User: My target is PTS lactose/cellobiose transporter subunit IIA from Bacillales: MNYEETMMQLILHGGNARGAAYEALDKAEEYQFDEAEKLLQEAHEEFLKAHKFQTQLIQSQEEGTVPSFFMIHAQDHVMTAQAELQLIKRLIRQIRQIEKFEKRLEELEKKVGQNE
My starting antibody Fv is: VH: DVQLQESGPSLVKPSQTLSLTCSVTGDSITNNNWSWIRKFPGNRLEYMGFVLEKDLTYYNPSLKSRISITRDTSKNQYYLDLNSVTTEDTATYYCANYSGTYWGQGTLVTVSA VL: DIVLTQSPATLSVTPGNSVSLSCRASQSVGTSLHWYQQKSHESPRLLIKYASHSMSGIPSRFSGSGSGTDFTLSINSVETEDFGMYFCQQNLPLNNTFGGGTKLEIK

In silico complex, binder last:
């Protein structure tokens, strides 16, 4: 296992996962939920790839060695990406509910205007 | 919308350095990871390498020390330098983001005496 | 290097028929296998990411399947606009590689 290549894999795919997750949130804020879901799928696949390298690194860690500051940084990227992805999924769920209530409110306002 | 555009010479002499620029508009280059890819005559694609945060780079081993990929965040551009070119480096060169969702239009570079 | 072998090299089809394009990896790439279309005088267009995830704006007649070493791009009811080159690409290791391509042409 090349230590530097593993570190680059964590940074690359952790960053990709985070980026796709936030892009999904942006699309959801525009009520483009099909696009958001495709971006969440991309984020998940990127996270799985990063997590696989993280697991390989942990399993190959030699006893008595101390990980570099850059490796610790790369590991934190993966963990924060995981947390942010979960929070973003919950935010998107709430945005779906907001759109549902907006549509319901618009229909009620339309019916009230017609009965006046 | 994110758009990429390659620029540089269309003709380079053997043994010289091929230098290309990718200009990115519609987003900051710090928000993506950036690649160079080339297509040879005969429709064969080669992934040349990429650059990511903190200017970390990865290069195709077949290109080893001949290739350099750099970026300039103040100009929102990234670059390809390919040293010591031969006629076998004649290809259409593309800039793209790493995930492959944004591509430039491609620029044909011919290496000929 | 992970070698991607695409077959057939050329596929002649009458519009309206369905086809399958094959990509085989020399070693497992998991699901890190992506499909591109490239028409004459155009840049590559990403169709399918991670073996089976269709990109936004891609017609539903395109679908991908497979994992590990054997991957398939399926096109149901080929349209005249679908003719061109198709490439698979893997990015499991840092050294990304492309397949040799399949040319889809009118029969």
How does it sit?

Advisor: All structures and outcomes here are computed predictions, untested by experiment. Numbering runs sequentially along each chain.

Heavy F50, L52 and Y98 gather around the target's helical L12, while heavy N33 hydrogen-bonds to target N16. Light L94 lies against target E5, M8 and Q9. Light K49, Y50 and S56 make polar contacts with target E42, E46 and E35, respectively. This design is the initial baseline.

User: For the first trial, does light N91S/P93D reduce affinity?

Advisor: No, predicted affinity stays about level, so the baseline stands. These CDR-L3 residues only graze target K49 and Q9, and their replacements make no lasting contact. Light L92 loses its backbone hydrogen bond to target Q9, while new contacts from heavy K54 and L56 may compensate.

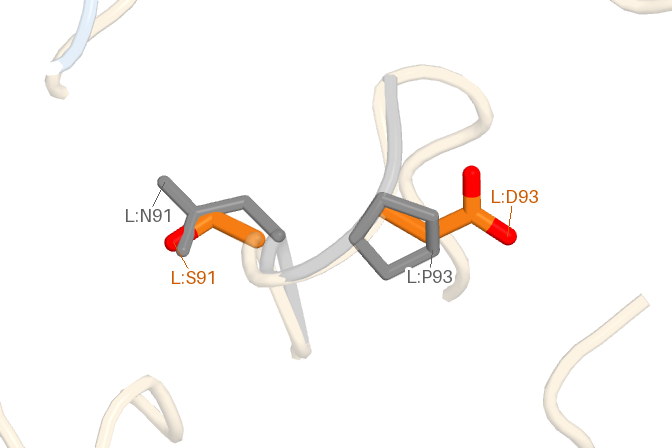
Light N91S/P93D has no target residue near enough to draw; close-ups show old side chains gray, new ones orange and target residues blue. Each close-up shows one of several predicted models, with close polar atoms joined by dashes; the text counts only contacts that most of the models share.

User: My colleague thinks heavy F50L with light L94F binds more poorly. Is that so?

Advisor: Yes, the prediction is far worse, with no reliable binding pose. Heavy F50 normally covers target L12, and light L94 meets target M8 and its neighbours. Shrinking one and enlarging the other may spoil that hydrophobic fit, though either could be responsible.

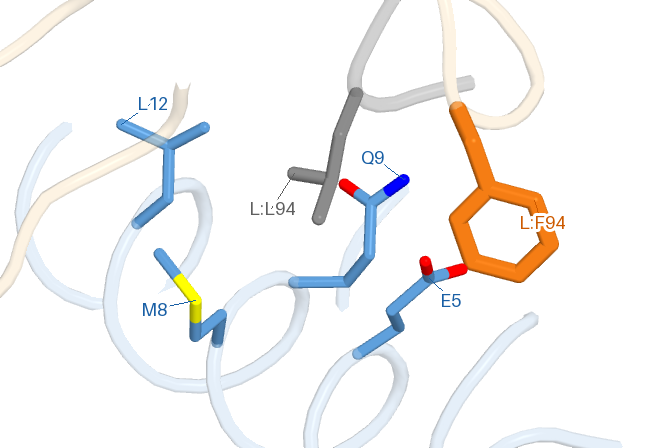
Light L94F is overlaid on the earlier pose beside target E5, M8, Q9 and L12.

User: Is heavy L52R with light S32R harmful or helpful?

Advisor: Harmful, the predictions suggest, and the pose changes. Heavy position 52 leaves target I11 and L12 for Y22 and a salt bridge with D26. Light R32 pairs with target E23 and E42, whereas serine only brushes target K49. The new salt bridges apparently cannot replace the original fit.

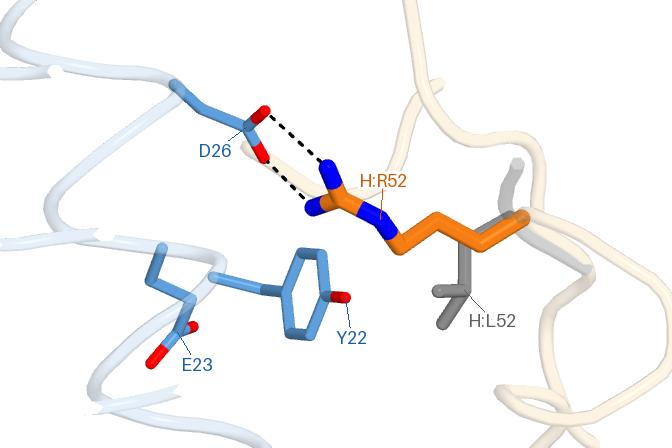
Heavy L52R appears with target Y22, E23 and D26.

User: Is heavy L52Y with light S56E a gain-of-affinity change?

Advisor: No, predicted binding falls sharply, and no convincing pose emerges. Tyrosine may be too bulky for the leucine's place against target I11 and L12. Light S56 hydrogen-bonds to target E35, which a glutamate would probably repel.

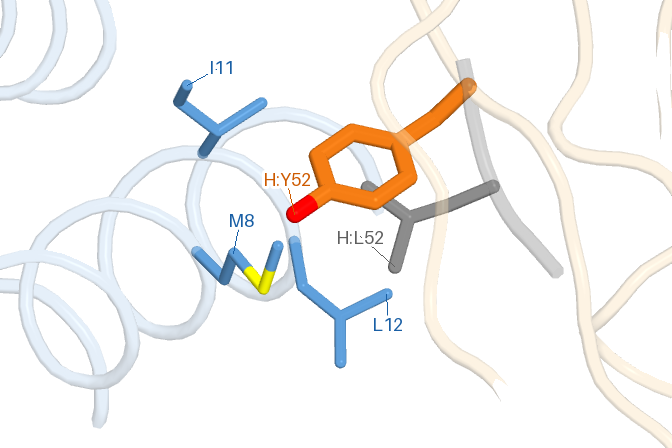
Heavy L52Y is shown near target M8, I11 and L12.

User: Would heavy Y98D with light N91E hurt how the binder sticks?

Advisor: Yes, it is predicted to hurt badly, leaving the pose unresolved. Heavy Y98 in CDR-H3 rests against target L12, and aspartate replaces that ring with a charge poorly suited to a nonpolar partner. Light N91 has little contact to lose, but its glutamate may contribute too.

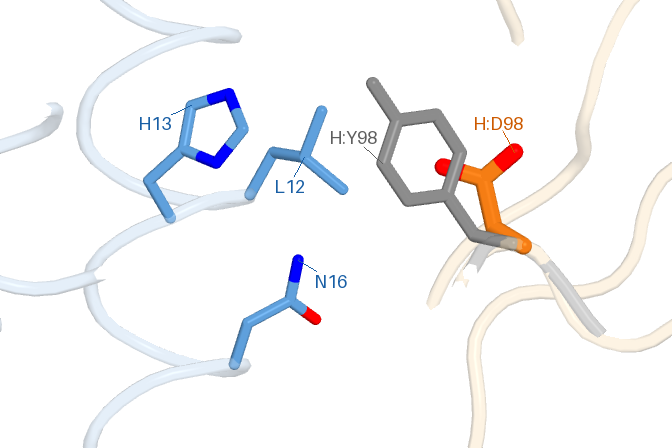
Heavy Y98D is placed on the earlier pose near target L12, H13 and N16.

User: Does heavy T57F reduce affinity?

Advisor: No, computed affinity is much the same, and the mutation is not kept. Both side chains only skim target M8, so the ring finds little to cover. Elsewhere, light Y50 gains contact with target K49 and heavy E53 loses target I11.

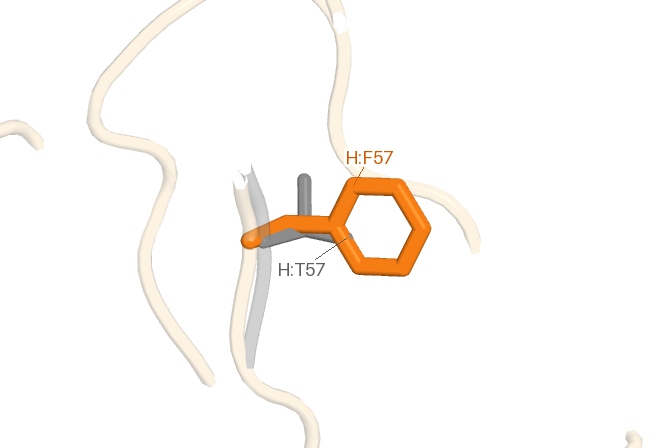
Heavy T57F is shown with no target residue in drawing range.

User: Is my colleague right that light K49G/S56H weakens binding?

Advisor: Yes, it is modelled as far weaker, without a dependable pose. Glycine removes the salt bridge from framework residue light K49 to target E42, and histidine may disrupt the light S56 hydrogen bond to target E35. Both changes affect the grip on this acidic surface, so their effects cannot be separated.

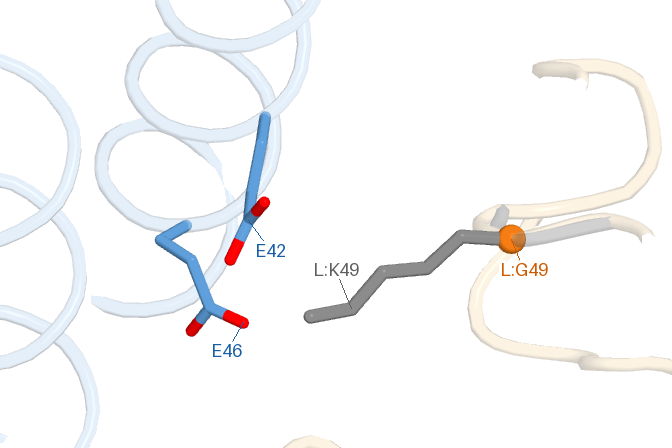
Light K49G is superimposed on the earlier pose by target E42 and E46.

User: Is light N91S alone harmful or helpful?

Advisor: Helpful, by prediction, and it becomes the baseline. Serine makes no stable target contact, while asparagine just grazes target K49. Heavy N31 now reaches target Y22, but heavy E53 leaves target I11, and heavy D1 and D27 approach like charges on target E30 and D26. These contacts do not clearly explain the gain. The comparison with the first trial suggests that light P93D cancels it.

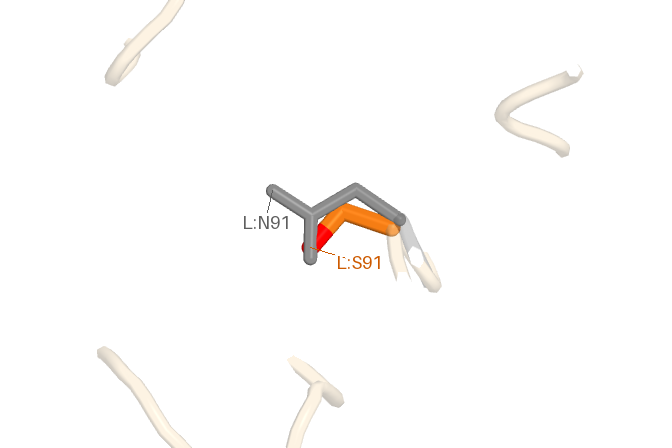
Light N91S is shown without target residues, as none is close enough.

User: Does light L92W bring a gain in affinity?

Advisor: No, it brings a large predicted loss and no trustworthy pose. In the starting design, this CDR-L3 position bonds to target Q9 through its backbone. The bulky indole may be hard to accommodate in this baseline, although no contacts are available to confirm that.

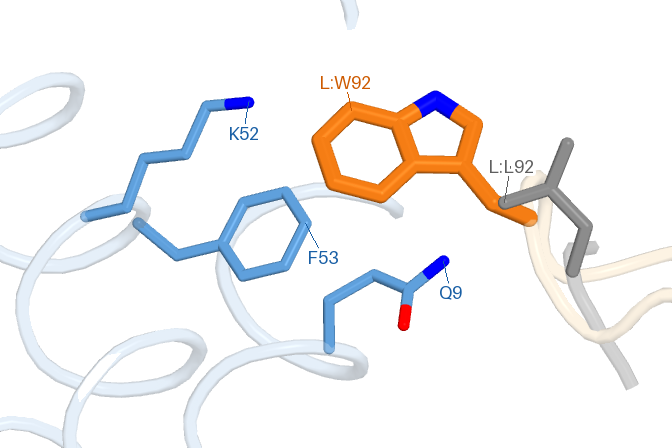
Light L92W appears beside target Q9, K52 and F53.

User: Would light Y50W hurt binding?

Advisor: No, little effect is expected, and tyrosine stays. Both rings lie against target E46 and K49. Tryptophan adds target E45 and moves the hydrogen bond from target E46 to E42, so either aromatic hydrogen-bond donor seems to serve.

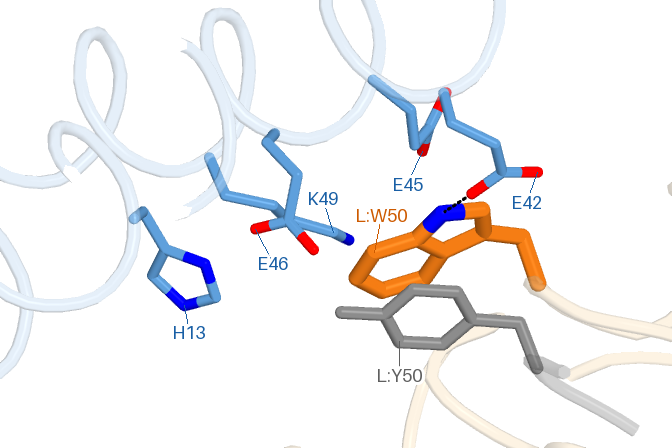
Light Y50W is drawn with target E42, E45, E46 and K49.

User: Does heavy N31Y/N33L reduce affinity?

Advisor: Yes, predicted affinity drops steeply, and the binder finds no settled position. In CDR-H1, heavy N31 touches target Y22, while heavy N33 sits against target G15 and hydrogen-bonds to N16 and the L12 backbone. Leucine's side chain cannot make those bonds, a plausible cause, though the larger tyrosine may also interfere.

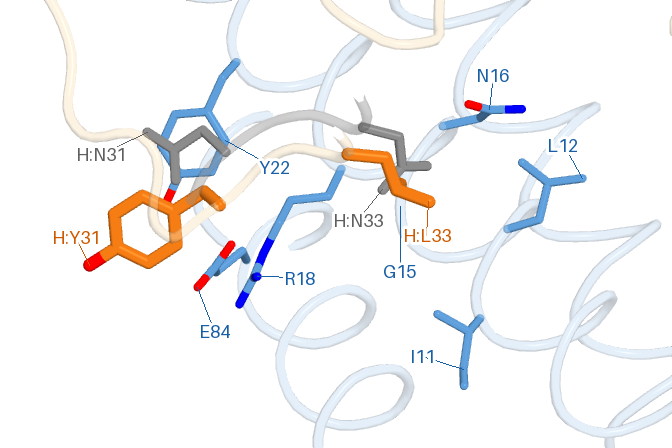
Heavy N31Y/N33L is shown with target L12, G15, N16 and Y22.

User: My colleague expects heavy S99L/Y102F to bind more poorly. What is your view?

Advisor: Predicted binding is comparable, so the baseline holds. Leucine contacts target N16 more fully than serine, and phenylalanine keeps the tyrosine's contact with target E23. However, heavy Y98 loses target N16 and heavy T101 loses its hydrogen bond to target E23, which looks like an even trade.

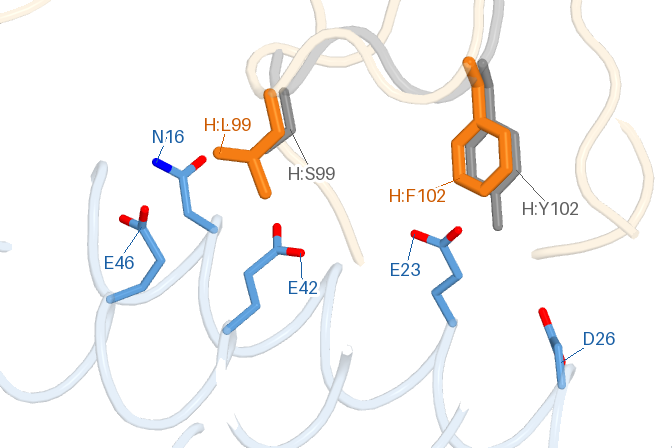
Heavy S99L/Y102F appears near target N16, E23 and D26.

User: Is heavy E53L/K54F harmful or helpful?

Advisor: Helpful, as modelled, and both mutations join light N91S in the baseline. Heavy position 53 gives up a salt bridge to target R18 and a hydrogen bond to H77, but still touches H77. Heavy K54 meets only target H73, whereas phenylalanine spreads across I11, F70, H73 and H77. Covering this largely aromatic patch plausibly outweighs the lost polar bonds, though neither mutation is tried alone.

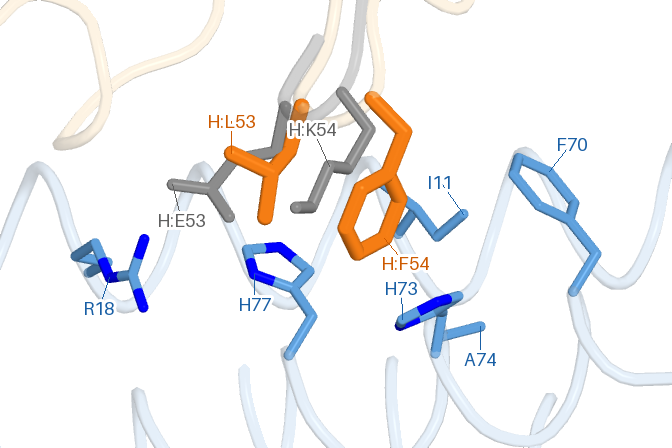
Heavy E53L/K54F is shown among target I11, R18, F70, H73 and H77.

User: Is heavy S99T with light L94E an affinity gain?

Advisor: No, the computed result is much poorer, with no credible pose. Heavy S99 hardly reaches target N16, and the earlier variant with leucine there is tolerated. Light L94E is therefore the likelier cause, since it swaps a hydrophobic contact with target M8 and Q9 for a negative charge near target E5.

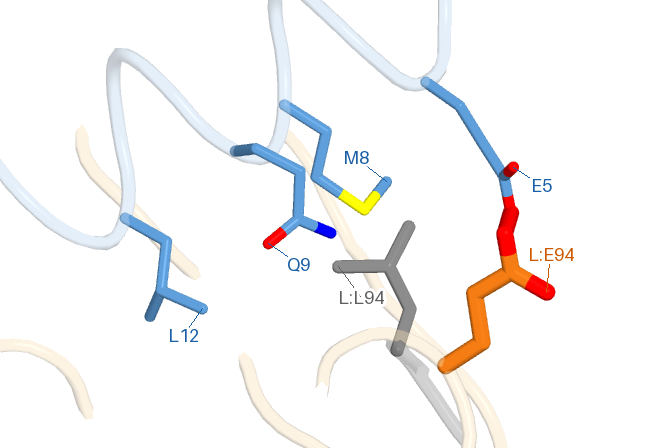
Light L94E is drawn beside target E5, M8, Q9 and L12.

User: Would light K49R hurt the interaction?

Advisor: No, the prediction hardly moves, and lysine is retained. The salt bridge shifts from target E42 to E46. Either positive side chain appears able to find a partner among these glutamates.

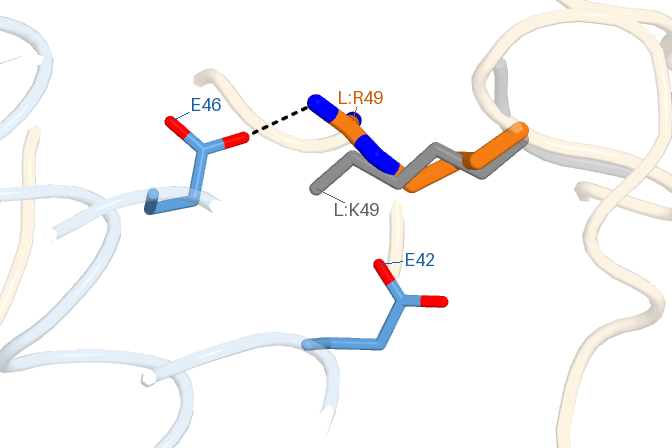
Light K49R appears with target E42 and E46.

User: Does light Y50L/S56L reduce affinity?

Advisor: Yes, it lowers predicted affinity. Light Y50 hydrogen-bonds to target E46 and lies along E46 and K49, whereas leucine only brushes target E45 and K49. Light L56 touches target E35, K38 and L39 but loses the serine's hydrogen bond to E35. Extra nonpolar contact seems a poor exchange on this charged surface.

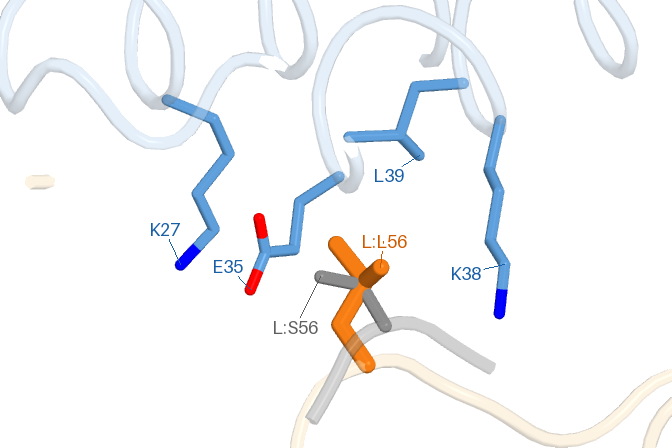
Light S56L is shown near target E35, K38 and L39.

User: Does heavy L52I with light L92W bind more poorly, as my colleague suspects?

Advisor: No, it is predicted to bind more strongly and becomes the baseline. Isoleucine keeps the leucine's contacts with target M8, I11 and L12. Light L92 only grazes target Q9, but tryptophan reaches target M1 and F53. Heavy F50 also gains target M8 and L12, and heavy F54 adds target A74.

Light L92W alone does very badly on the earlier baseline, so its effect seems to depend on context. Heavy L52I, heavy E53L/K54F or both may let the ring fit.

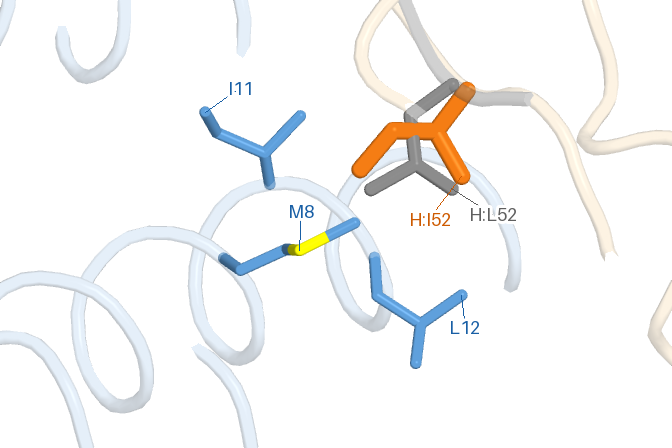
Heavy L52I is drawn against target M8, I11 and L12.

User: Which design is best overall?

Advisor: The one carrying heavy L52I/E53L/K54F and light N91S/L92W. It is predicted to bind far better than the start, with a confidently modelled interface.

Its sequence is: VH: DVQLQESGPSLVKPSQTLSLTCSVTGDSITNNNWSWIRKFPGNRLEYMGFVILFDLTYYNPSLKSRISITRDTSKNQYYLDLNSVTTEDTATYYCANYSGTYWGQGTLVTVSA VL: DIVLTQSPATLSVTPGNSVSLSCRASQSVGTSLHWYQQKSHESPRLLIKYASHSMSGIPSRFSGSGSGTDFTLSINSVETEDFGMYFCQQSWPLNNTFGGGTKLEIK

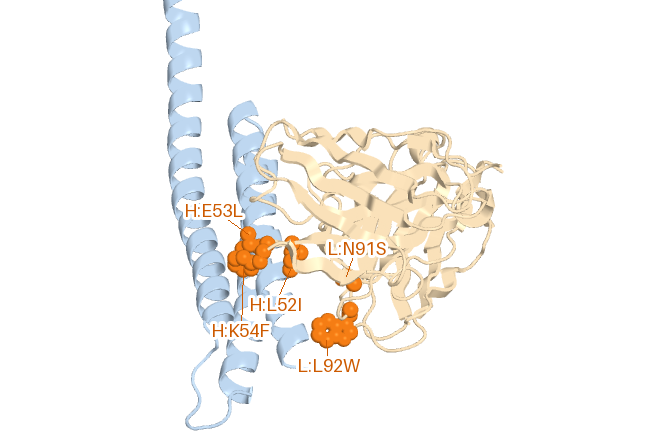
The whole final complex shows the target pale blue, the binder pale orange and the changed side chains as orange spheres.

User: What does this target want from a binder?

Advisor: The predictions favor closely fitted hydrophobic residues around target M8, I11 and L12: aromatics at heavy 50 and 98, and branched aliphatics at heavy 52 and light 94. Heavy L53 and F54 extend that cover to target F70, H73 and H77. Serine is favored at light 91, and tryptophan at light 92 only alongside the heavy CDR-H2 mutations.

The polar contacts appear to need heavy N33 for target N16 and the L12 backbone, a positive charge at light 49, and an aromatic hydrogen-bond donor at light 50 for target E42 or E46. A small polar residue at light 56 suits target E35.

The predictions argue against putting charge or extra bulk into the hydrophobic cluster around target L12, adding acids beside the target's glutamates, or replacing those hydrogen-bonding residues with leucine. Most of these warnings come from paired mutations, so each individual position is less certain than the overall pattern.